User: The target is a MoaD/ThiS family protein from Aminivibrio, and the site spans part of its strands and the neighbouring loops.

Target sequence: MQYTVRFFGVLAMNLGVTSGEAVVLELPENPVYGDVLDGIRERFAGHIPPSMWDEEAGCLHRGILAFGADGKFLARNRDLPLPGGGEVRFHLPLSGG

Starting minibinder, 77 residues: DEEEEKIAKSLIEYIKKYLENGGNEDVEEIAYILLFLVAYDKYSDEIISLLKQFKDVAKSYETAQRIYDKVIRRLEQ

Predicted complex (target, then binder):
Amino acid sequence: MQYTVRFFGVLAMNLGVTSGEAVVLELPENPVYGDVLDGIRERFAGHIPPSMWDEEAGCLHRGILAFGADGKFLARNRDLPLPGGGEVRFHLPLSGG
Amino acid sequence: DEEEEKIAKSLIEYIKKYLENGGNEDVEEIAYILLFLVAYDKYSDEIISLLKQFKDVAKSYETAQRIYDKVIRRLEQ
């Protein structure tokens, strides 16, 4: 199935996309958050800096925060149901840290 | 902005739940969430309250302590 994610700010630049650009992933039917994370890794294979990925958790780095279009925060748990609004949005703190 | 307010509310609720449950898991994630909130924050009193509760938890984790120190330095600006 097709699913949309968006990356904002410097995070988008690191992945070679425009901030806020819709990135369409091909996922299994009835996906969970872990399927989205796997889709991101596949879509950007070879372009994800090692610092952006947490191999032990199978997630993005702890500093990259994920939200639904409804504003619901997605903790770093691969089994989470997907949020309302039909997409996940990724942010990095503005403090430059 | 309405989206930023929804995000901040969701993060604050997540931290409150974490602290209420005596959270010891993924302490570094909480530290990053607090750093994020400081960047967007119009409600410093609530963030300060959460930081006070989180301070003792962060002490046990070197990376979380470093991030906590960044949060404090940002608030002092």

How do the two meet?

Model: The binder's first two helices lie against the target's Leu65, Phe67 and Phe73, while its acidic side chains meet the target's Arg62, Arg76 and Arg89. All structures and binding outcomes here are computed, and none is measured. Each variant is built on, and compared with, the best design so far, called the template.

User: Binder Tyr14, in helix 1, rests on the target's Phe73 and Ala75. Hypothetically, would tyrosine 14 to lysine make binding worse or better?

Model: Far worse, by prediction. No reliable bound arrangement emerges. A flexible, charged lysine is probably a poor substitute for a ring on this nonpolar patch.

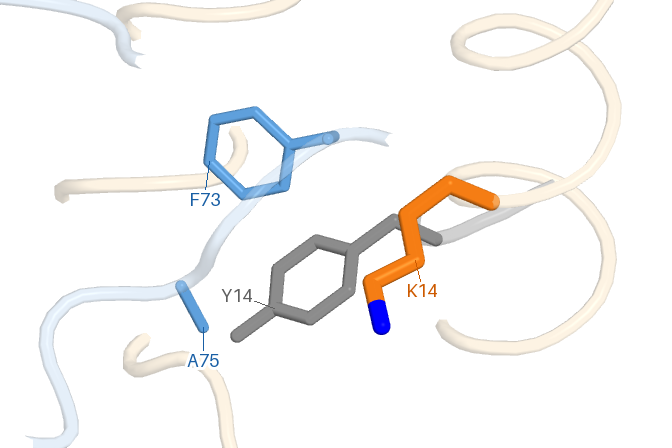
Tyrosine 14 to lysine, with the old side chain gray, the new one orange, and the target's Phe73 and Ala75 blue. The close-ups each come from a single predicted structure, whose polar contacts are dashed; the text goes by what most predictions agree on, which may be fewer bonds.

User: Binder Glu3 in helix 1 pairs with target Arg89, and binder Glu29 in helix 2 touches target Arg76 and hydrogen-bonds to its backbone. What's the binding outcome of glutamate 3 to arginine and glutamate 29 to aspartate, together with tyrosine 14 to lysine?

Model: A large predicted reduction, again without a dependable pose. The lysine does that by itself, so the other mutations cannot be judged, beyond failing to rescue it.

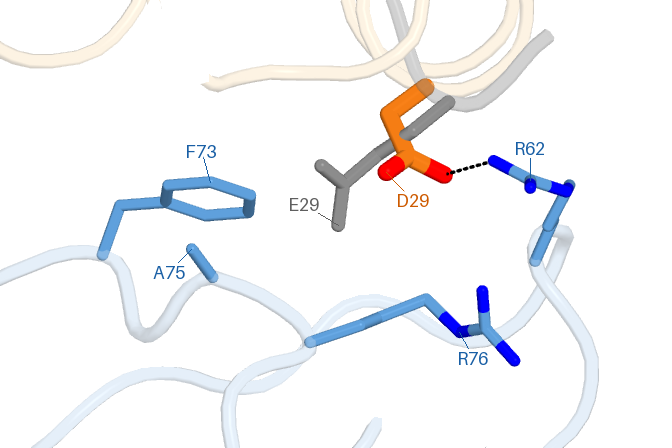
Glutamate 29 to aspartate, near the target's Arg62, Phe73, Ala75 and Arg76.

User: Say whether tyrosine 14 to tryptophan, at that same Phe73 and Ala75 patch, raises binding.

Model: It doesn't; it lowers predicted binding. Tryptophan touches both target residues and binder Leu35 gains contact with target Ser95, but binder Glu29 loses its hydrogen bond to Arg76. The larger ring may shift how the binder sits.

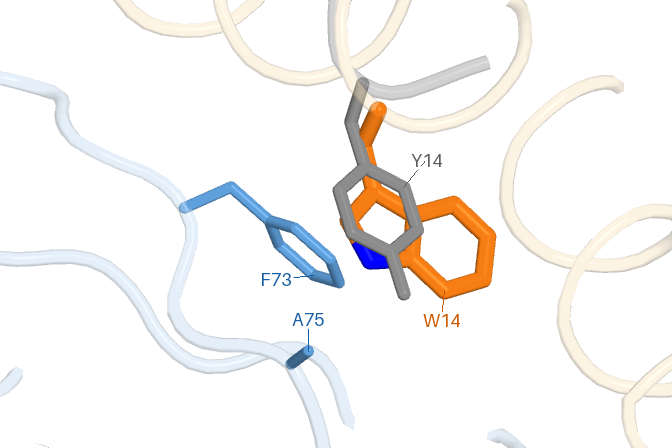
Tyrosine 14 to tryptophan, beside the target's Phe73 and Ala75.

User: Binder Arg74, in helix 4, touches target Ser95. Would arginine 74 to asparagine make binding worse or better?

Model: Neither, in the model. The shorter asparagine makes no lasting target contact, suggesting that the original touch contributes little in this template.

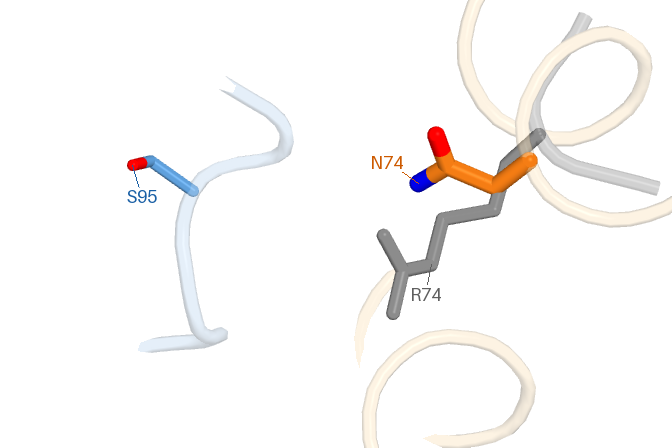
Arginine 74 to asparagine, with the target's Ser95.

User: Binder Phe36, in helix 2, nestles among the target's Leu65, Phe67, His91 and Pro93. What's the outcome of phenylalanine 36 to tyrosine?

Model: A reduction in predicted binding. Tyrosine keeps Leu65 and Pro93 but loses Phe67 and His91. Its added hydroxyl probably fits poorly in this largely nonpolar hollow and displaces the ring.

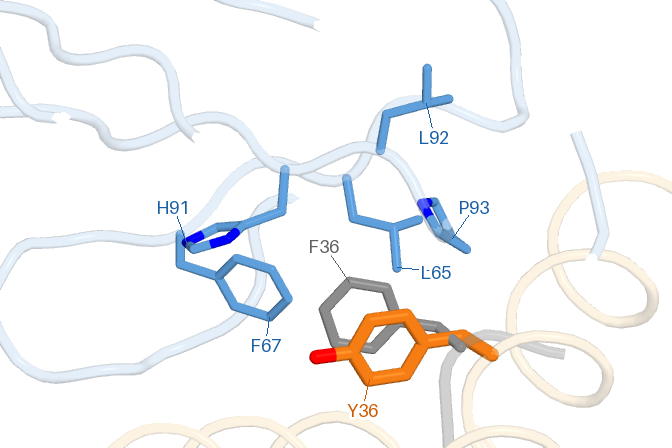
Phenylalanine 36 to tyrosine, among the target's Leu65, Phe67, His91 and Pro93.

User: Binder Ile7, in helix 1, leans on target Phe67. Say whether isoleucine 7 to glutamine raises binding.

Model: It does, by prediction, and this variant becomes the template. Glutamine keeps the Phe67 contact and also reaches target Gly71. Its longer side chain and polar tip may suit the border between an aromatic ring and a loop's backbone.

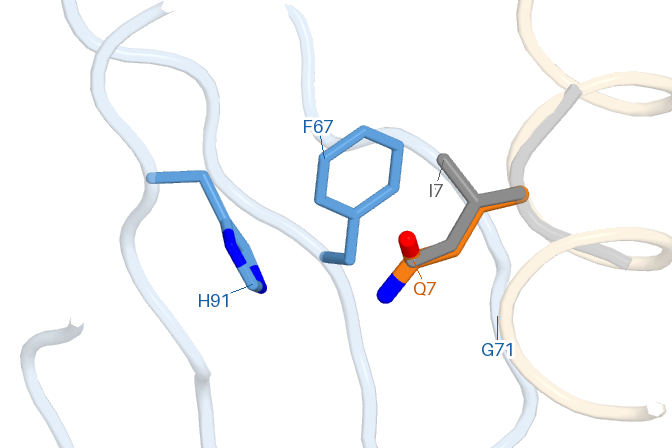
Isoleucine 7 to glutamine, near the target's Phe67, Gly71 and His91.

User: Binder Glu3 and Glu28, the latter in helix 2, form salt bridges with target Arg89 and Arg62 respectively, while Phe36 fills its hollow. Would glutamate 3 to aspartate, glutamate 28 to methionine and phenylalanine 36 to isoleucine make binding worse or better?

Model: Worse, as modelled. Asp3 only grazes Arg89, and Met28 touches Arg62 without pairing charges. Ile36 trades the target's Phe67 and His91 for Leu94. Binder Gln7 also loses target Gly71, and binder Tyr32 loses target His61 and Gly63. The missing salt bridges may matter, but no mutation is isolated.

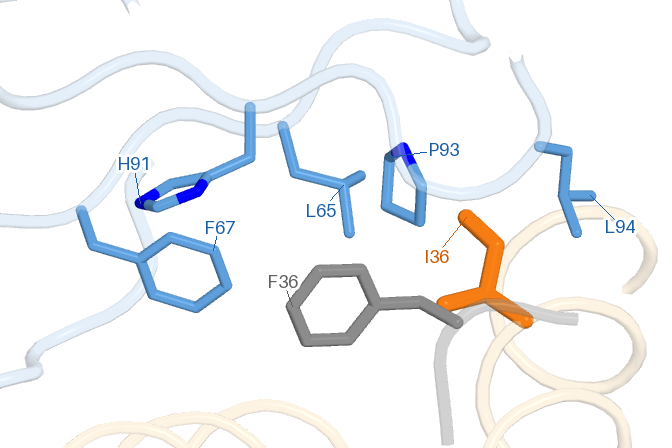
Phenylalanine 36 to isoleucine, with the target's Leu65, Phe67, His91, Pro93 and Leu94.

User: In this template, binder Glu29 simply rests against target Arg76, and Phe36 is still in its hollow. What comes of glutamate 29 to glutamine with phenylalanine 36 to isoleucine?

Model: No meaningful shift in predicted binding, so the template stays. Gln29 keeps Arg76, touches target Arg62 and hydrogen-bonds to its backbone. Ile36 makes the same trade as before, and binder Tyr32 loses target His61. Either isoleucine is tolerable or the new hydrogen bond offsets its cost.

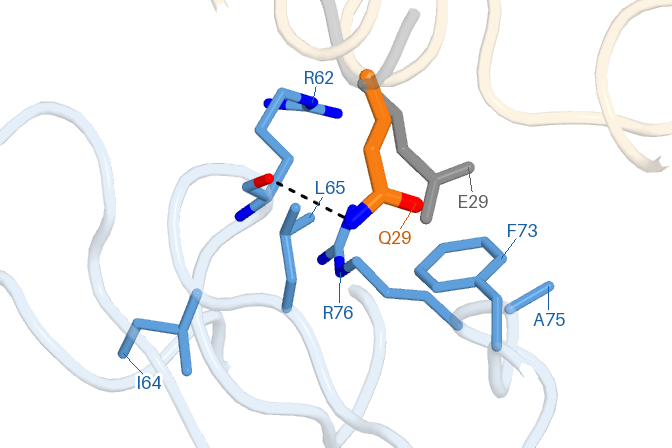
Glutamate 29 to glutamine, with target residues including Arg62, Leu65, Phe73 and Arg76.

User: Binder Leu11, in helix 1, touches target Phe67 and Phe73, and Glu29 lies against Arg76. Say whether leucine 11 to alanine with glutamate 29 to asparagine raises binding.

Model: It does in the predictions, and both mutations enter the template. Asn29 keeps Arg76 and hydrogen-bonds to the target's Arg62 backbone. Ala11 touches only Phe67, and binder Gln7 loses Gly71. An amide can donate a hydrogen bond where a carboxylate cannot, and alanine may let the helix settle differently; either could account for the gain.

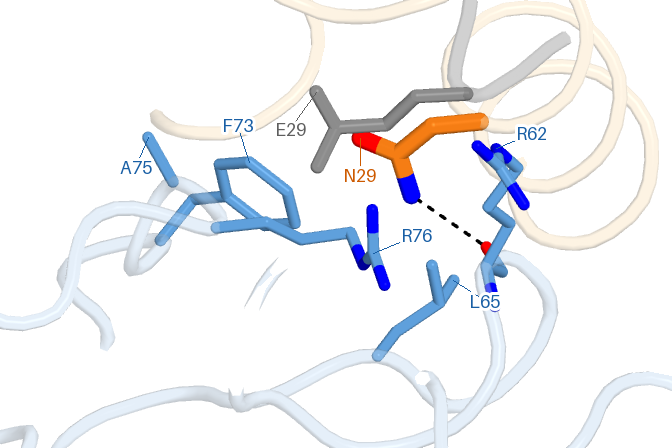
Glutamate 29 to asparagine, near the target's Arg62, Leu65, Phe73, Ala75 and Arg76.

User: Binder Glu28 lies against target Arg62, whose backbone Asn29 now holds. Would glutamate 28 to aspartate with asparagine 29 to aspartate make binding worse or better?

Model: Neither, by prediction. Asp28 still touches Arg62, and Asp29 swaps the backbone bond for salt bridges to Arg62 and Arg76. Meanwhile binder Asp26 loses its bridge to Arg76, and binder Leu35 and Phe36 lose target Pro93 and His91 respectively. The gains and losses appear to cancel.

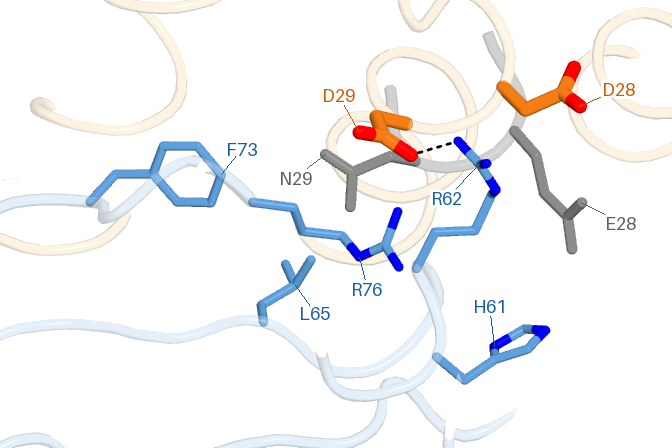
Asparagine 29 to aspartate and glutamate 28 to aspartate, with target residues including His61, Arg62 and Arg76.

User: Binder Tyr32, in helix 2, covers the target's His61, Arg62, Gly63 and Pro93. What's the binding outcome of tyrosine 32 to leucine?

Model: A large computed reduction, with no trustworthy placement of the binder. The broad ring spans two target loops, which the shorter, branched leucine probably cannot do.

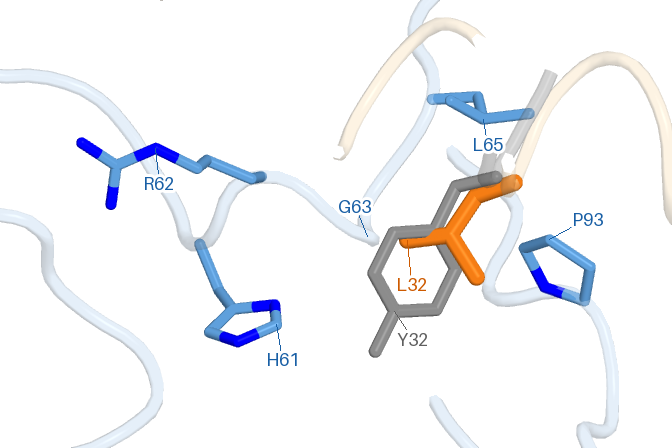
Tyrosine 32 to leucine, overlaid on the template's pose, with the target's His61, Arg62, Gly63, Leu65 and Pro93.

User: Binder Glu25 in a loop, Ala39 in helix 2 and Thr63 in helix 4 have no persistent target contacts. Say whether glutamate 25 to serine, alanine 39 to glutamine and threonine 63 to aspartate together raise binding.

Model: They do, as modelled, and all three join the template. None of the new residues holds onto the target, though binder Arg74 gains a hydrogen bond to the target's Leu94 backbone. The effect may be indirect; the contacts don't reveal how it arises.

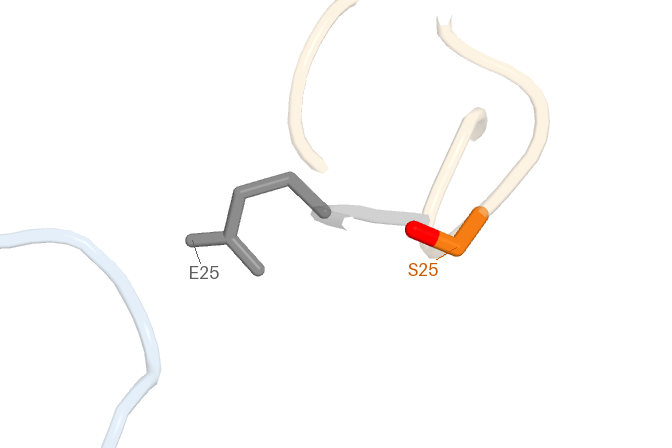
Glutamate 25 to serine, with the earlier binder overlaid on the variant's pose and no target residue close enough to draw.

User: Binder Glu3 and Glu28 pair with target Arg89 and Arg62, and binder Leu35, in helix 2, touches target Pro93 and Ser95. Would glutamate 3 to leucine, glutamate 28 to lysine and leucine 35 to glutamate make binding worse or better?

Model: Far worse, by prediction. All three keep their neighbours, but both salt bridges vanish and binder Phe36 loses Pro93. Glu35 adds hydrogen bonds to target Ser95 and the Gly96 backbone, and binder Gln7 regains Gly71. Repulsion between lysine and Arg62, or the cost of partly burying glutamate, could outweigh those gains.

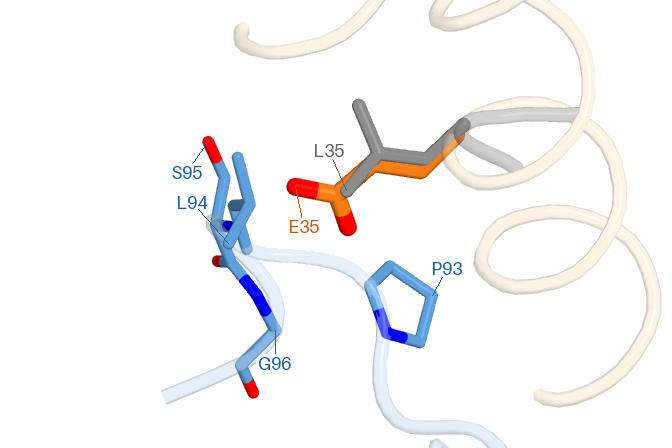
Leucine 35 to glutamate, beside the target's Pro93, Leu94, Ser95 and Gly96.

User: Binder Glu3 pairs with target Arg89, while binder Glu5 in helix 1 and Leu50 in helix 3 lack regular target contact. What's the outcome of glutamate 3 to methionine, glutamate 5 to lysine and leucine 50 to isoleucine?

Model: No meaningful shift in expected binding. Met3 lies against Arg89, the other two stay clear, and binder Gln7 regains Gly71. The Arg89 salt bridge seems dispensable, which points toward positions 28 or 35 in the previous variant's decline.

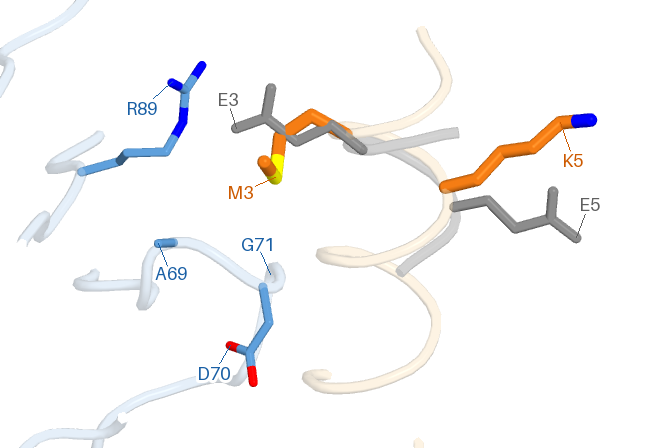
Glutamate 3 to methionine and glutamate 5 to lysine, with the target's Ala69, Asp70, Gly71 and Arg89.

User: Binder Gln65, in helix 4, makes no sustained target contact. Say whether glutamine 65 to lysine raises binding.

Model: It doesn't; predicted binding is flat. Lysine also stays off the target, probably too distant for its charge to matter.

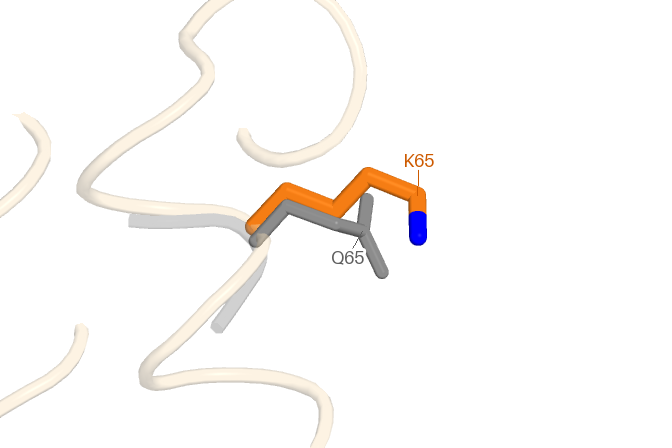
Glutamine 65 to lysine, with no target residue near enough to draw.

User: Binder Gln7 touches target Phe67, Tyr14 covers target Phe73 and Ala75, and Phe36 occupies its hollow. Would glutamine 7 to asparagine, tyrosine 14 to tryptophan and phenylalanine 36 to alanine make binding worse or better?

Model: Far worse in the model, which finds no convincing pose. Tryptophan is already unfavorable alone in the starting design, and alanine probably leaves the hollow empty, but each mutation's share is unknown.

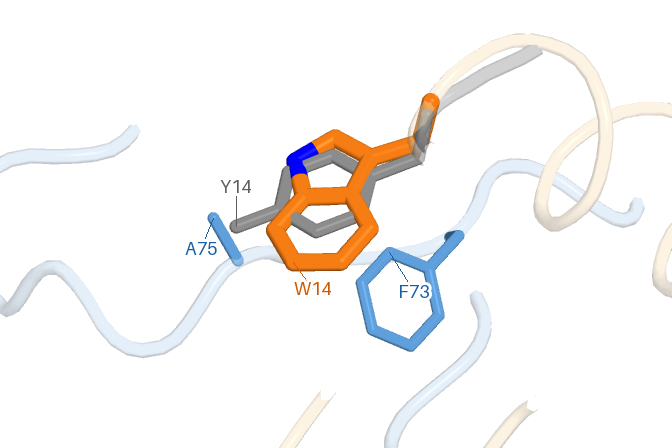
Tyrosine 14 to tryptophan, overlaid on the template's pose, with the target's Phe73 and Ala75.

User: Binder Glu20, in helix 1, has no stable target contact, while binder Ile33, in helix 2, presses on target Leu65 and Phe73. What's the binding outcome of glutamate 20 to asparagine with isoleucine 33 to alanine?

Model: A large predicted reduction, leaving the binder's position uncertain. Losing isoleucine's nonpolar bulk is the likelier cause, although neither mutation appears alone.

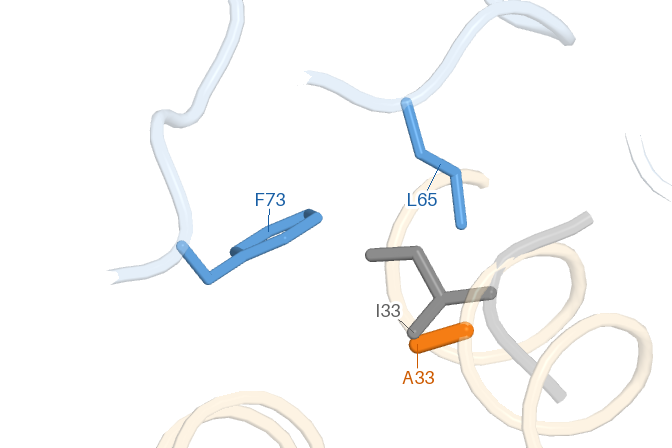
Isoleucine 33 to alanine, beside the target's Leu65 and Phe73.

User: Which design is best overall?

Model: The template carrying isoleucine 7 to glutamine, leucine 11 to alanine, glutamate 25 to serine, glutamate 29 to asparagine, alanine 39 to glutamine and threonine 63 to aspartate. It is predicted to bind far better than the start, with a confidently modelled interface.

Its sequence: DEEEEKQAKSAIEYIKKYLENGGNSDVENIAYILLFLVQYDKYSDEIISLLKQFKDVAKSYEDAQRIYDKVIRRLEQ

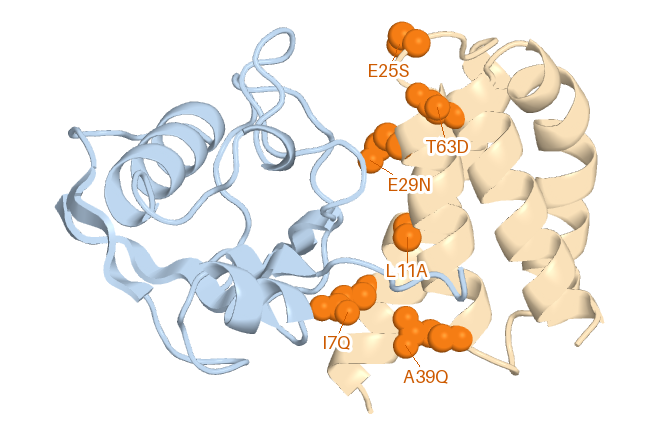
The final complex, with the target pale blue, the binder pale orange, and side chains that differ from the start as orange spheres.

User: What does this target want from a binder?

Model: The predictions favor a closely fitted nonpolar centre. That means binder Tyr14 on target Phe73 and Ala75, binder Tyr32 across the target's Arg62 loop and Pro93, and binder Phe36 among target Leu65, Phe67, His91 and Pro93. Binder Ile33 probably belongs here too, whereas position 11 can be small.

Around that centre, they favor glutamine at binder position 7 and, less certainly, asparagine at 29, bonded to the target's Arg62 backbone. The best design keeps acids at 26 and 28 facing the target's arginines, though another at 29 brings no evident gain and the one at 3 looks replaceable. Binder Ser25, Gln39 and Asp63 are supported only as a group.

The predictions argue against lysine or tryptophan at binder position 14, leucine at 32 and tyrosine at 36. On evidence from combined mutations only, they also discourage alanine at 33 or 36, and lysine at 28 alongside glutamate at 35.